The target was a MoaD/ThiS family protein from Eubacteriales.

Target sequence: MVSVKLFGALRLRSGLKEYQLEARNLTELFSQLAELSAHTGMEQVTVRELRSCIISINGKQCGPRHALRDGDAVVLLTPASGG

Starting binder sequence: QSVIEKLEIAKLEAESQMEYQARWERIVRRFFRENAGYYSAEQSFNIYMRLSEIGYAATDEIEARNA

Co-folded model of the target and the binder:
Amino acid sequence: MVSVKLFGALRLRSGLKEYQLEARNLTELFSQLAELSAHTGMEQVTVRELRSCIISINGKQCGPRHALRDGDAVVLLTPASGG
Amino acid sequence: QSVIEKLEIAKLEAESQMEYQARWERIVRRFFRENAGYYSAEQSFNIYMRLSEIGYAATDEIEARNA
């Protein structure tokens, strides 16, 4: 299991906040989050949008295809864009 | 006027989470623009994480306040 938190505009738009999920890498994690966003009653998000986030694993910045291990803490930070 | 003080004012003044988030983005973007070249990439990432944590907590407070 990995934990994932979403911060910023993507969190507010999608209703995705915090989850414990099984995923071997960020690609699998993003697919699950995109699917979950369909059930929040808010805006559904895509894997592409999730991949564009600033990504932290255990406090270190990582790329969008990084592998995951049990107990990893993932944070997705929405870039501070003017929209 | 520190970035922390500006974010606190935004938290108290905003009527919604979305309004706060828009102000958060403007404040944070201005902070990094005004301090361009001062921080390493690692320092900038750590600062952004801290400001995002503050924003996360603030949006929760605003949600609870408006409930």
């Amino acid at each position: 299991m990995v934990s994932v938190k979403l911060f910023g505009a993507l969190r507010l738009r999608s209703g995705l906040k915090e989850y414990q999920l099984e995923a071997r890498n960020l690609t699998e994690l993003f697919s699950q989050l995109a699917e979950l966003s369909a059930h929040t009653g808010m805006e559904q998000v895509t894997v592409r949008e999730l991949r564009s986030c600033i990504i932290s694993i255990n406090g270190k910045q990582c790329g969008p295809r990084h592998a995951l291990r049990d107990g990893d803490a993932v944070v997705l930070l929405t870039p501070a864009s003017g929209g | 006027q520190s970035v922390i003080e500006k974010l606190e004012i935004a938290k108290l003044e905003a009527e919604s989470q979305m309004e706060y988030q828009a102000r958060w983005e403007r404040i944070v973007r201005r902070f990094f623009r005004e301090n361009a070249g001062y921080y390493s990439a690692e320092q900038s990432f750590n600062i952004y994480m801290r400001l995002s944590e503050i924003g996360y907590a603030a949006t929760d407070e605003i949600e609870a306040r408006n409930a």

All structures and binding outcomes described here were predicted, and none was measured experimentally.

## Variant 1

The starting binder received two edits, Y to K at position 48 and M to F at position 49. Y48 had rested against target I54, L77 and A80 and hydrogen-bonded to the target backbone at T78 and A80, while M49 had touched target V75 and L77. Carrying both edits, the binder was predicted to be severely impaired in binding. No reliable complex was obtained. Replacing an aromatic ring with a charge beside hydrophobic residues was plausibly costly, although the edits were not separated.

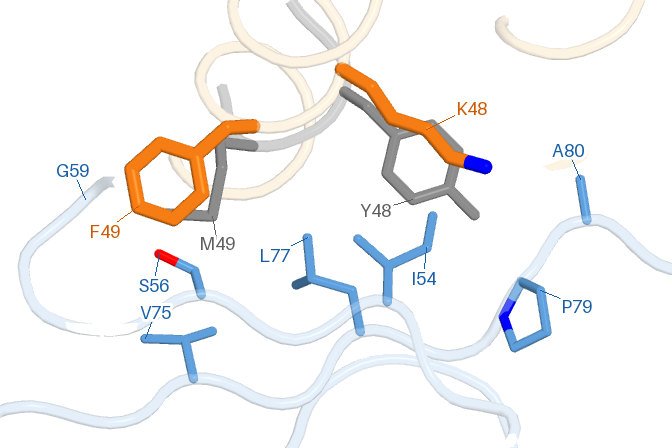
Y to K at position 48 and M to F at position 49, with old side chains in gray, new ones in orange and target residues, including I54, V75 and L77, in blue. Only one of the repeated predictions is pictured each time, with dashes for its possible hydrogen bonds; the text follows the consensus of the predictions, so the two can differ.

## Variant 2

The binder edits were E to I at position 25 and F to I at position 45. E25 had only grazed target A9, P79, A80 and G82, whereas F45 had lain against target I54, S56, K60 and Q61. Together, the edits greatly weakened predicted binding. The binder could not be placed with confidence. Loss of the broad aromatic face at position 45 may have contributed.

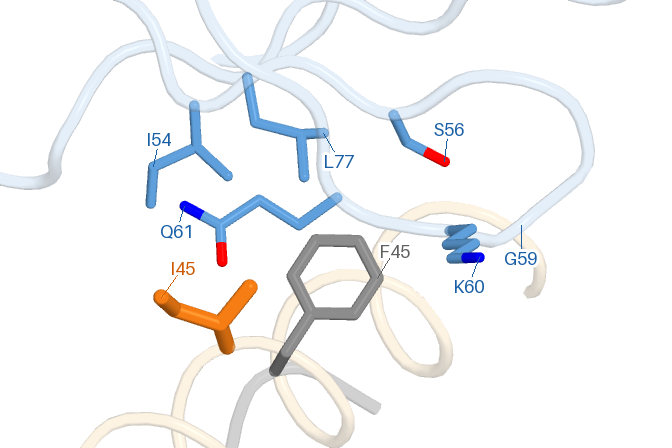
F to I at position 45, with target I54, S56, K60 and Q61.

## Variant 3

The edit M to R at position 18 replaced a residue of the binder's second helix that had contacted target L12. When it was introduced, predicted affinity for the target fell. The binding geometry was uncertain, but a positive charge may have been unwelcome near target L12 and R13.

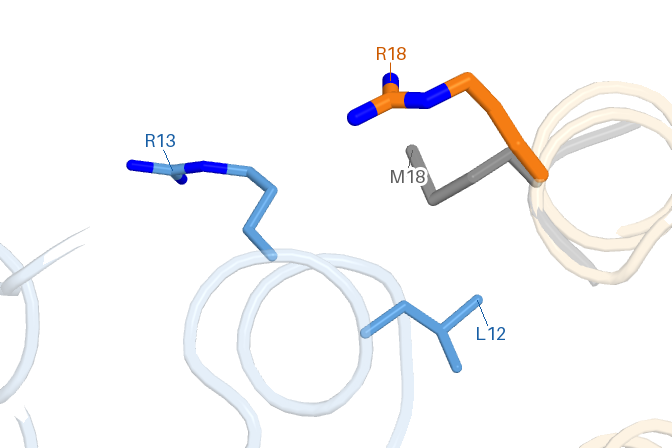
M to R at position 18, laid onto the earlier design's pose beside target L12 and R13.

## Variant 4

A single edit, F to L at position 45, removed the binder ring that had covered target I54, S56, K60 and Q61. Computed affinity declined from that of the starting design. No dependable pose emerged. Because leucine is also hydrophobic, the result suggested that the size or flatness of phenylalanine mattered.

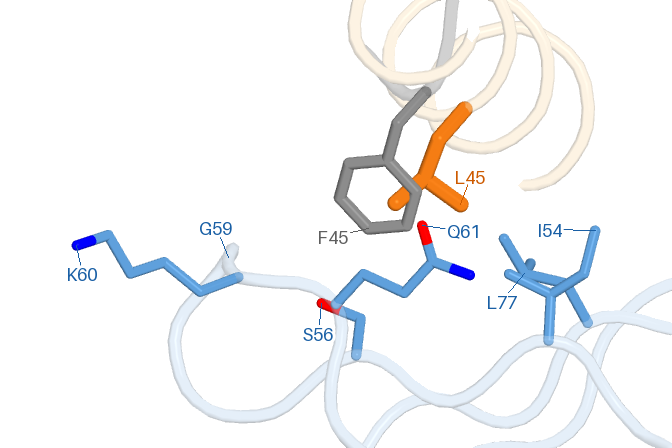
F to L at position 45, with target I54, S56, K60 and Q61.

## Variant 5

This variant combined E to N at position 53 with E to K at position 63. Binder E53 had leaned on target F7, and binder E63 had formed a salt bridge with target K17. Predicted binding trailed far behind that of the starting design. The new contacts could not be assigned. Charge reversal opposite target K17 could have turned attraction into repulsion, though either edit might have been responsible.

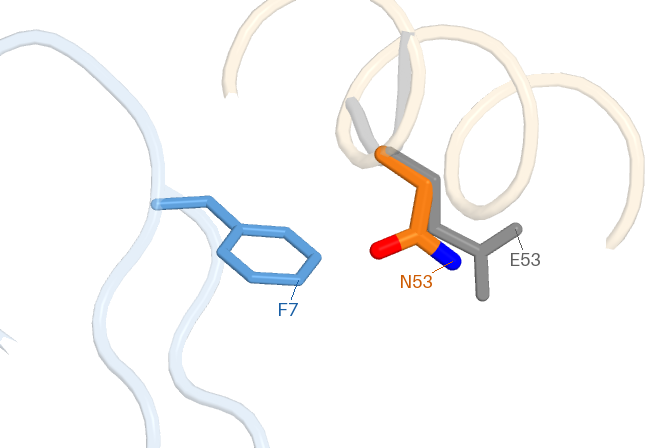
E to N at position 53, laid onto the earlier design's pose beside target F7.

## Variant 6

The edits were Y to F at position 48 and M to I at position 49. These binder residues had together covered target I54, V75, L77 and A80, with Y48 also hydrogen-bonding to the target backbone. Modelled affinity came out far behind that of the starting design, and no convincing bound arrangement was found. Hydrophobicity alone seemed insufficient here: phenylalanine lacks the tyrosine hydroxyl, and branched isoleucine lacks the reach and flexibility of methionine.

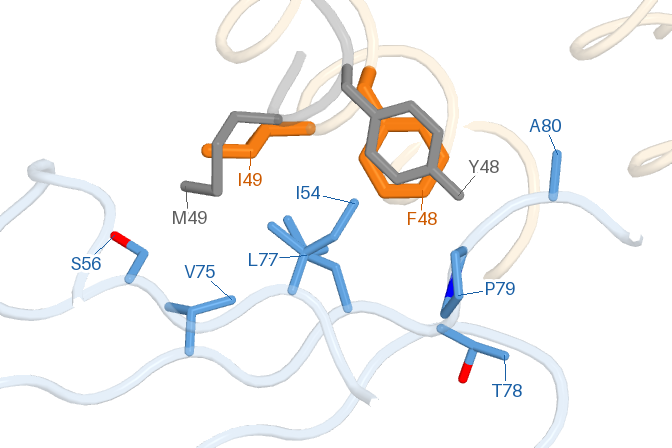
Y to F at position 48 and M to I at position 49, with target V75, L77, T78 and A80.

## Variant 7

E to Y at position 25 was paired with E to Q at position 53. Binder E25 had skimmed target A9 and the loop around target A80, and binder E53 had contacted target F7. With this pair, the binder was expected to bind far more weakly. Its placement remained unresolved, so added bulk at position 25 could not be distinguished from lost negative charge at either site.

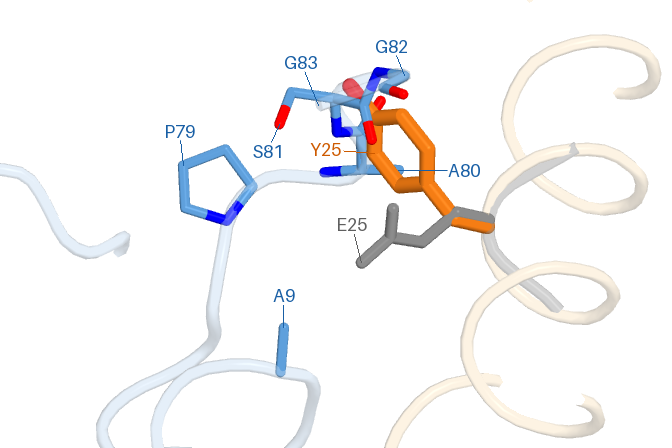
E to Y at position 25, laid onto the earlier design's pose near target A9, P79, A80 and S81.

## Variant 8

The binder was edited from Q to D at position 21 and from M to Q at position 49. Q21 had sat against target G8, A9 and L12, and M49 against target V75 and L77. The edits sharply weakened computed binding, leaving the starting design as the best design so far. No trustworthy pose was available, but both edits increased polarity opposite nonpolar surfaces, where shedding water may have gone uncompensated.

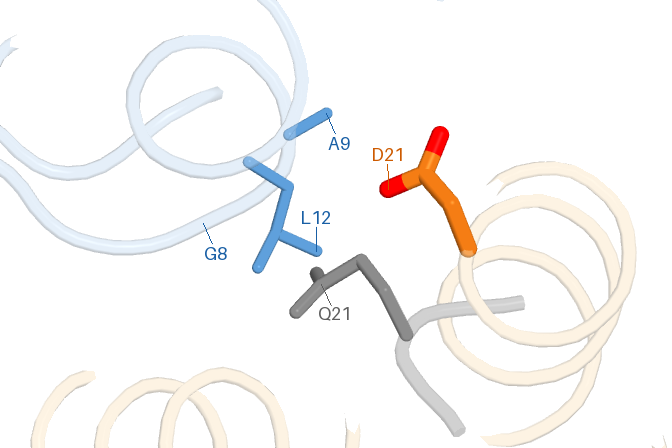
Q to D at position 21, with target G8, A9 and L12.

## Variant 9

The edits were A to G at position 36 and Y to N at position 56. Binder A36 had made no persistent target contact, while binder Y56 had lain against target F7 and R11. When both were introduced, predicted affinity rose greatly, and this variant became the best design so far.

Binder N56 still touched target F7 and R11 and added hydrogen bonds to the target backbone at L6 and G8. Binder G36 stayed out of the interface, and binder F45 lost contact with target K60. A compact amide may have suited this site better than a bulky ring, although an effect of the glycine could not be excluded. Both edits were carried forward.

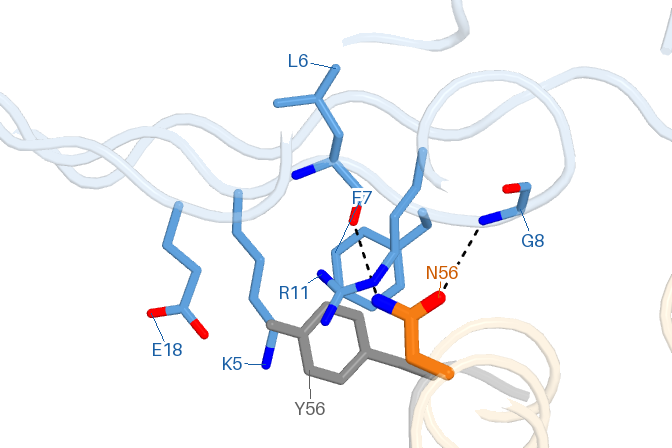
Y to N at position 56, with target L6, F7, G8 and R11.

## Variant 10

T to F at position 59 was combined with D to Q at position 60. Binder T59 had touched target L12, and binder D60 had formed a salt bridge with target R11. Computed affinity showed a steep decline from the best design so far. The complex could not be modelled reliably. Crowding by the ring and loss of the charge pair were both possible causes.

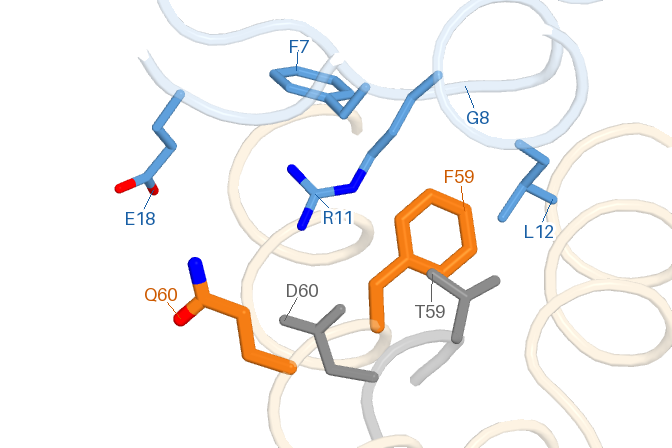
T to F at position 59 and D to Q at position 60, with target G8, R11 and L12.

## Variant 11

The edits were Q to Y at position 21 and S to F at position 52. Binder Q21 had contacted target G8, A9 and L12, and binder S52 had contacted target F7. Predicted binding fell far short of that of the best design so far.

Both new rings kept these partners, and F52 also reached target L77. However, binder Y48 lost its contact with target L77 and its hydrogen bond to target T78, and binder R29 lost a hydrogen bond to the backbone of target A80. The added bulk may have displaced more useful interactions.

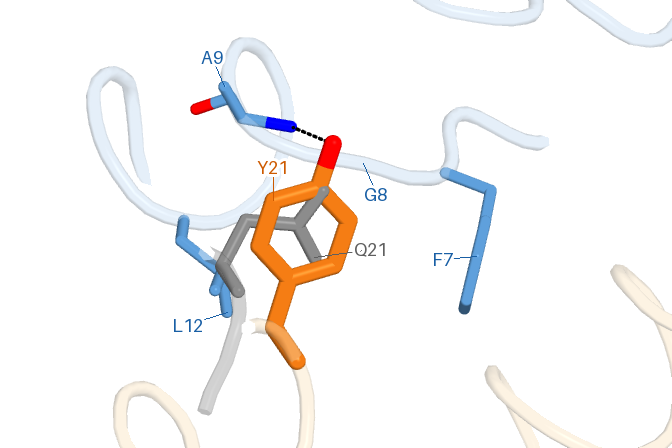
Q to Y at position 21, with target F7, G8, A9 and L12.

## Variant 12

The edit T to L at position 59 altered a residue of the binder's third helix that had touched target L12. Set against the best design so far, modelled affinity came out ahead, and the edit was carried forward with G36 and N56.

L59 contacted target R11 as well as L12, binder F45 regained target K60, and binder M49 reached target S56. Binder N56 exchanged its packing against target R11 for a backbone hydrogen bond to that residue and lost its bonds to target L6 and G8, which were thus apparently dispensable. Leucine probably gave better nonpolar coverage of target L12 and the aliphatic stem of R11.

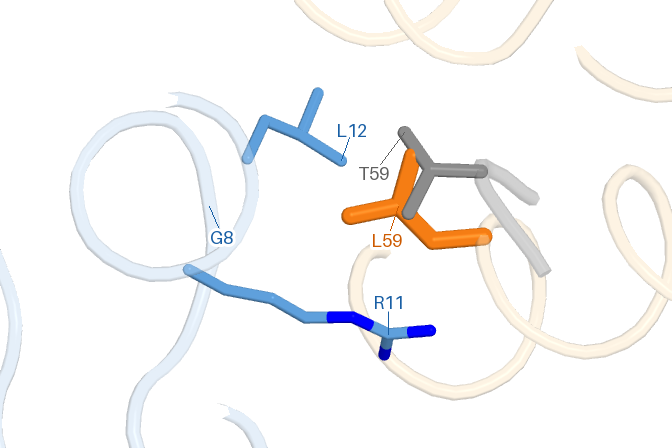
T to L at position 59, with target G8, R11 and L12.

## Variant 13

The binder was edited from F to T at position 45, where the ring had spanned target I54, S56, K60 and Q61. Carrying threonine, it was impaired in predicted binding relative to the best design so far. T45 only brushed target I54 and Q61. Binder M49 moved from target S56 and V75 to I54, and binder Y48 lost its hydrogen bond to target A80. Threonine was probably too small to cover this surface.

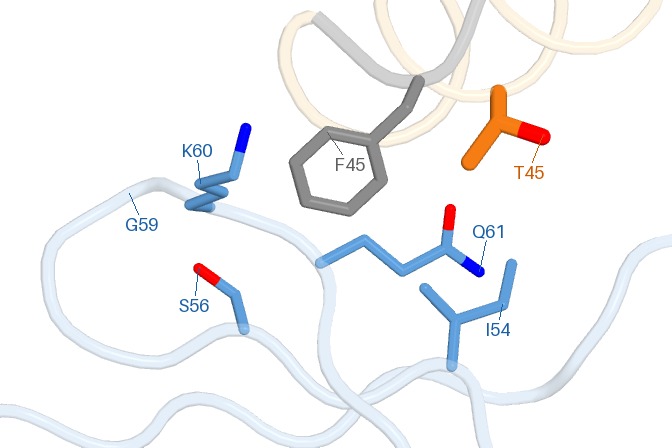
F to T at position 45, with target I54, S56, K60 and Q61.

## Variant 14

The edit was Q to K at position 17, where the binder had contacted target L12. It weakened predicted binding greatly. The lysine kept that contact, but binder L59 no longer touched target R11, and binder N56 traded its backbone hydrogen bond to that arginine for simple packing. Repulsion between the new charge and target R11 may have disturbed this region.

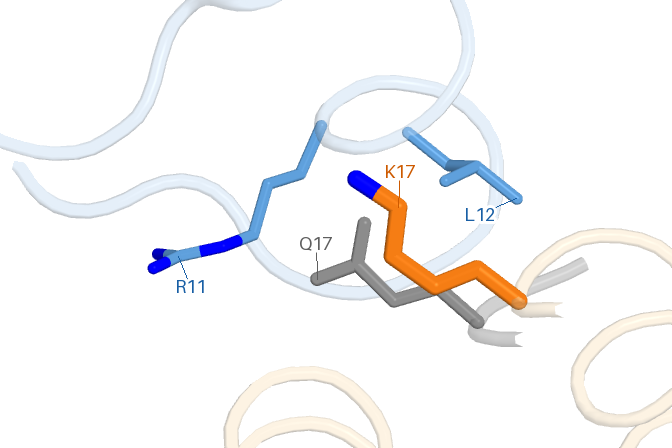
Q to K at position 17, with target R11 and L12.

## Variant 15

R to S at position 33 accompanied S to I at position 52. Binder R33 had lacked a lasting target contact, whereas binder S52 had sat against target F7. With these edits in place, computed affinity fell steeply.

S33 remained unengaged, and I52 touched target F7 and L77. Lost interactions included binder F45 with target K60, binder Y48 with target I54, and the salt bridge from binder D60 to target K17. As in variant 11, a larger residue at position 52 may have unsettled its neighbours, but neither variant isolated that position.

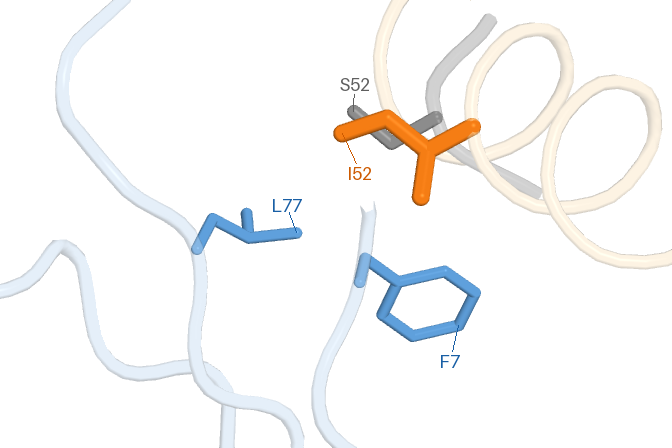
S to I at position 52, with target F7 and L77.

## Variant 16

The edit E to Y at position 63 replaced a binder residue that by then formed salt bridges with target R11 and K17. Predicted affinity showed a large decline from the best design so far. Y63 found no stable partner, and target R11 lost its contact with binder L59 and its backbone hydrogen bond with binder N56. The carboxylate had probably both attracted the basic residues and helped to position the arginine.

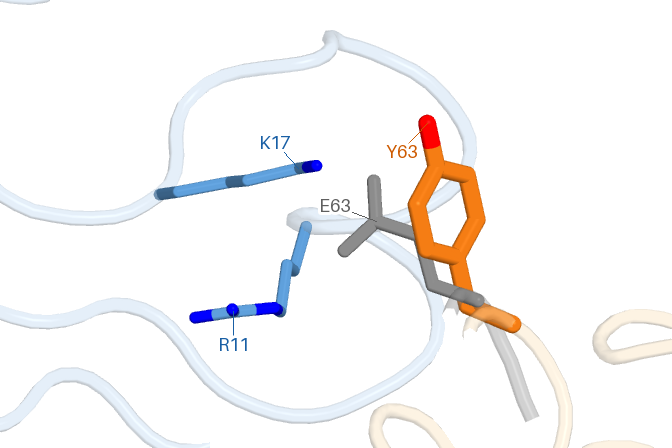
E to Y at position 63, with target R11 and K17.

## Variant 17

The edit was M to V at position 18, where the binder had rested on target L12. Predicted binding resembled that of the best design so far, and the edit was not kept. V18 made only glancing contact with target L12. Close packing here therefore seemed unimportant, suggesting that the decline in variant 3 arose from arginine itself.

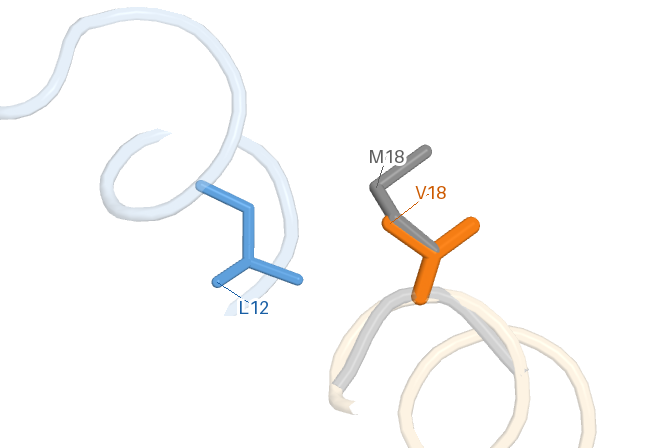
M to V at position 18, with target L12.

## Variant 18

The edit E to P at position 53 changed a residue of the binder's third helix that had contacted target F7. Modelled affinity came out far behind that of the best design so far. P53 still touched target F7, but the binder shifted: its Y48 lost target L77 and the hydrogen bond to target T78, and its M49 lost target V75. Proline cannot donate a backbone hydrogen bond and probably distorted the helix.

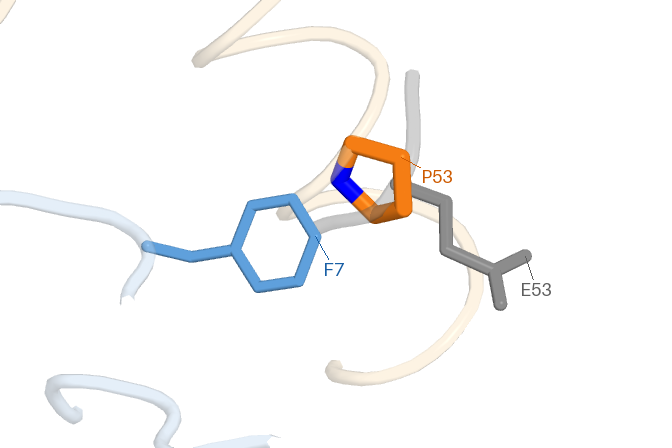
E to P at position 53, with target F7.

## Variant 19

The binder was edited from L to F at position 59, where leucine had lain against target R11 and L12. Carrying this edit, it was predicted to be strongly impaired relative to the best design so far. F59 kept both partners and added target G8, but target R11 lost its salt bridge with binder D60 and its backbone hydrogen bond with binder N56. The larger ring may have pushed the arginine away from these polar partners.

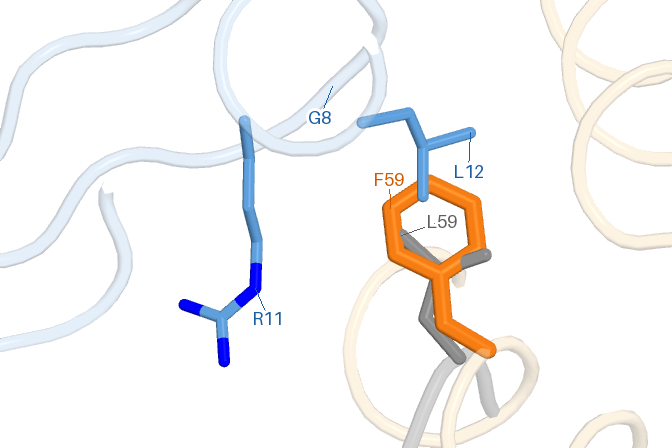
L to F at position 59, with target G8, R11 and L12.

## Final design and target preferences

The best design overall was variant 12, which carried A to G at position 36, Y to N at position 56 and T to L at position 59. It was predicted to bind far better than the starting design, and its interface was modelled with confidence.

Final binder sequence: QSVIEKLEIAKLEAESQMEYQARWERIVRRFFRENGGYYSAEQSFNIYMRLSEIGNAALDEIEARNA

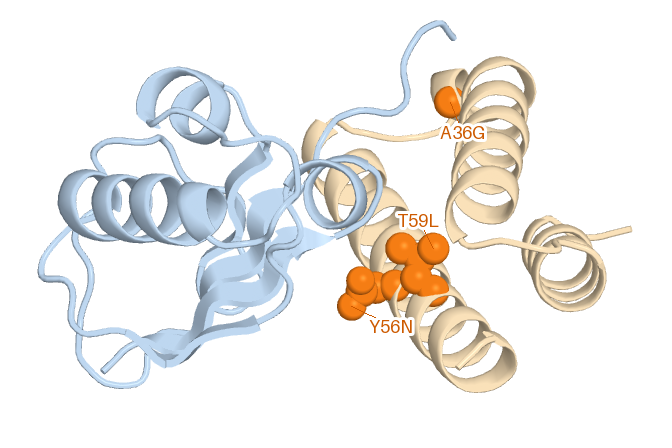
The final complex, with the target in pale blue, the binder in pale orange and side chains that differ from the start as orange spheres.

The predictions favored an interface carried mainly by the binder's third helix. Against the target strands bearing I54, V75 and L77, they favored an aromatic ring at binder position 45, a tyrosine at 48 able to hydrogen-bond to the target backbone, and a flexible hydrophobic residue at 49. Around target F7, they favored a small residue at binder position 52, glutamate at 53 and a compact amide at 56. Near target R11, L12 and K17, they favored a medium-sized aliphatic residue at binder position 59 and acidic residues at 60 and 63.

On the binder's second helix, glutamines at 17 and 21 were preferred beside target L12, while position 18 tolerated valine. The preferences at 21, 48, 49, 52, 56 and 60 rested on paired edits and were less certain. The predictions disfavored positive charge at binder positions 17 and 18, smaller side chains at 45, bulk at 52, proline at 53, an aromatic ring at 59 and loss of the acid at 63.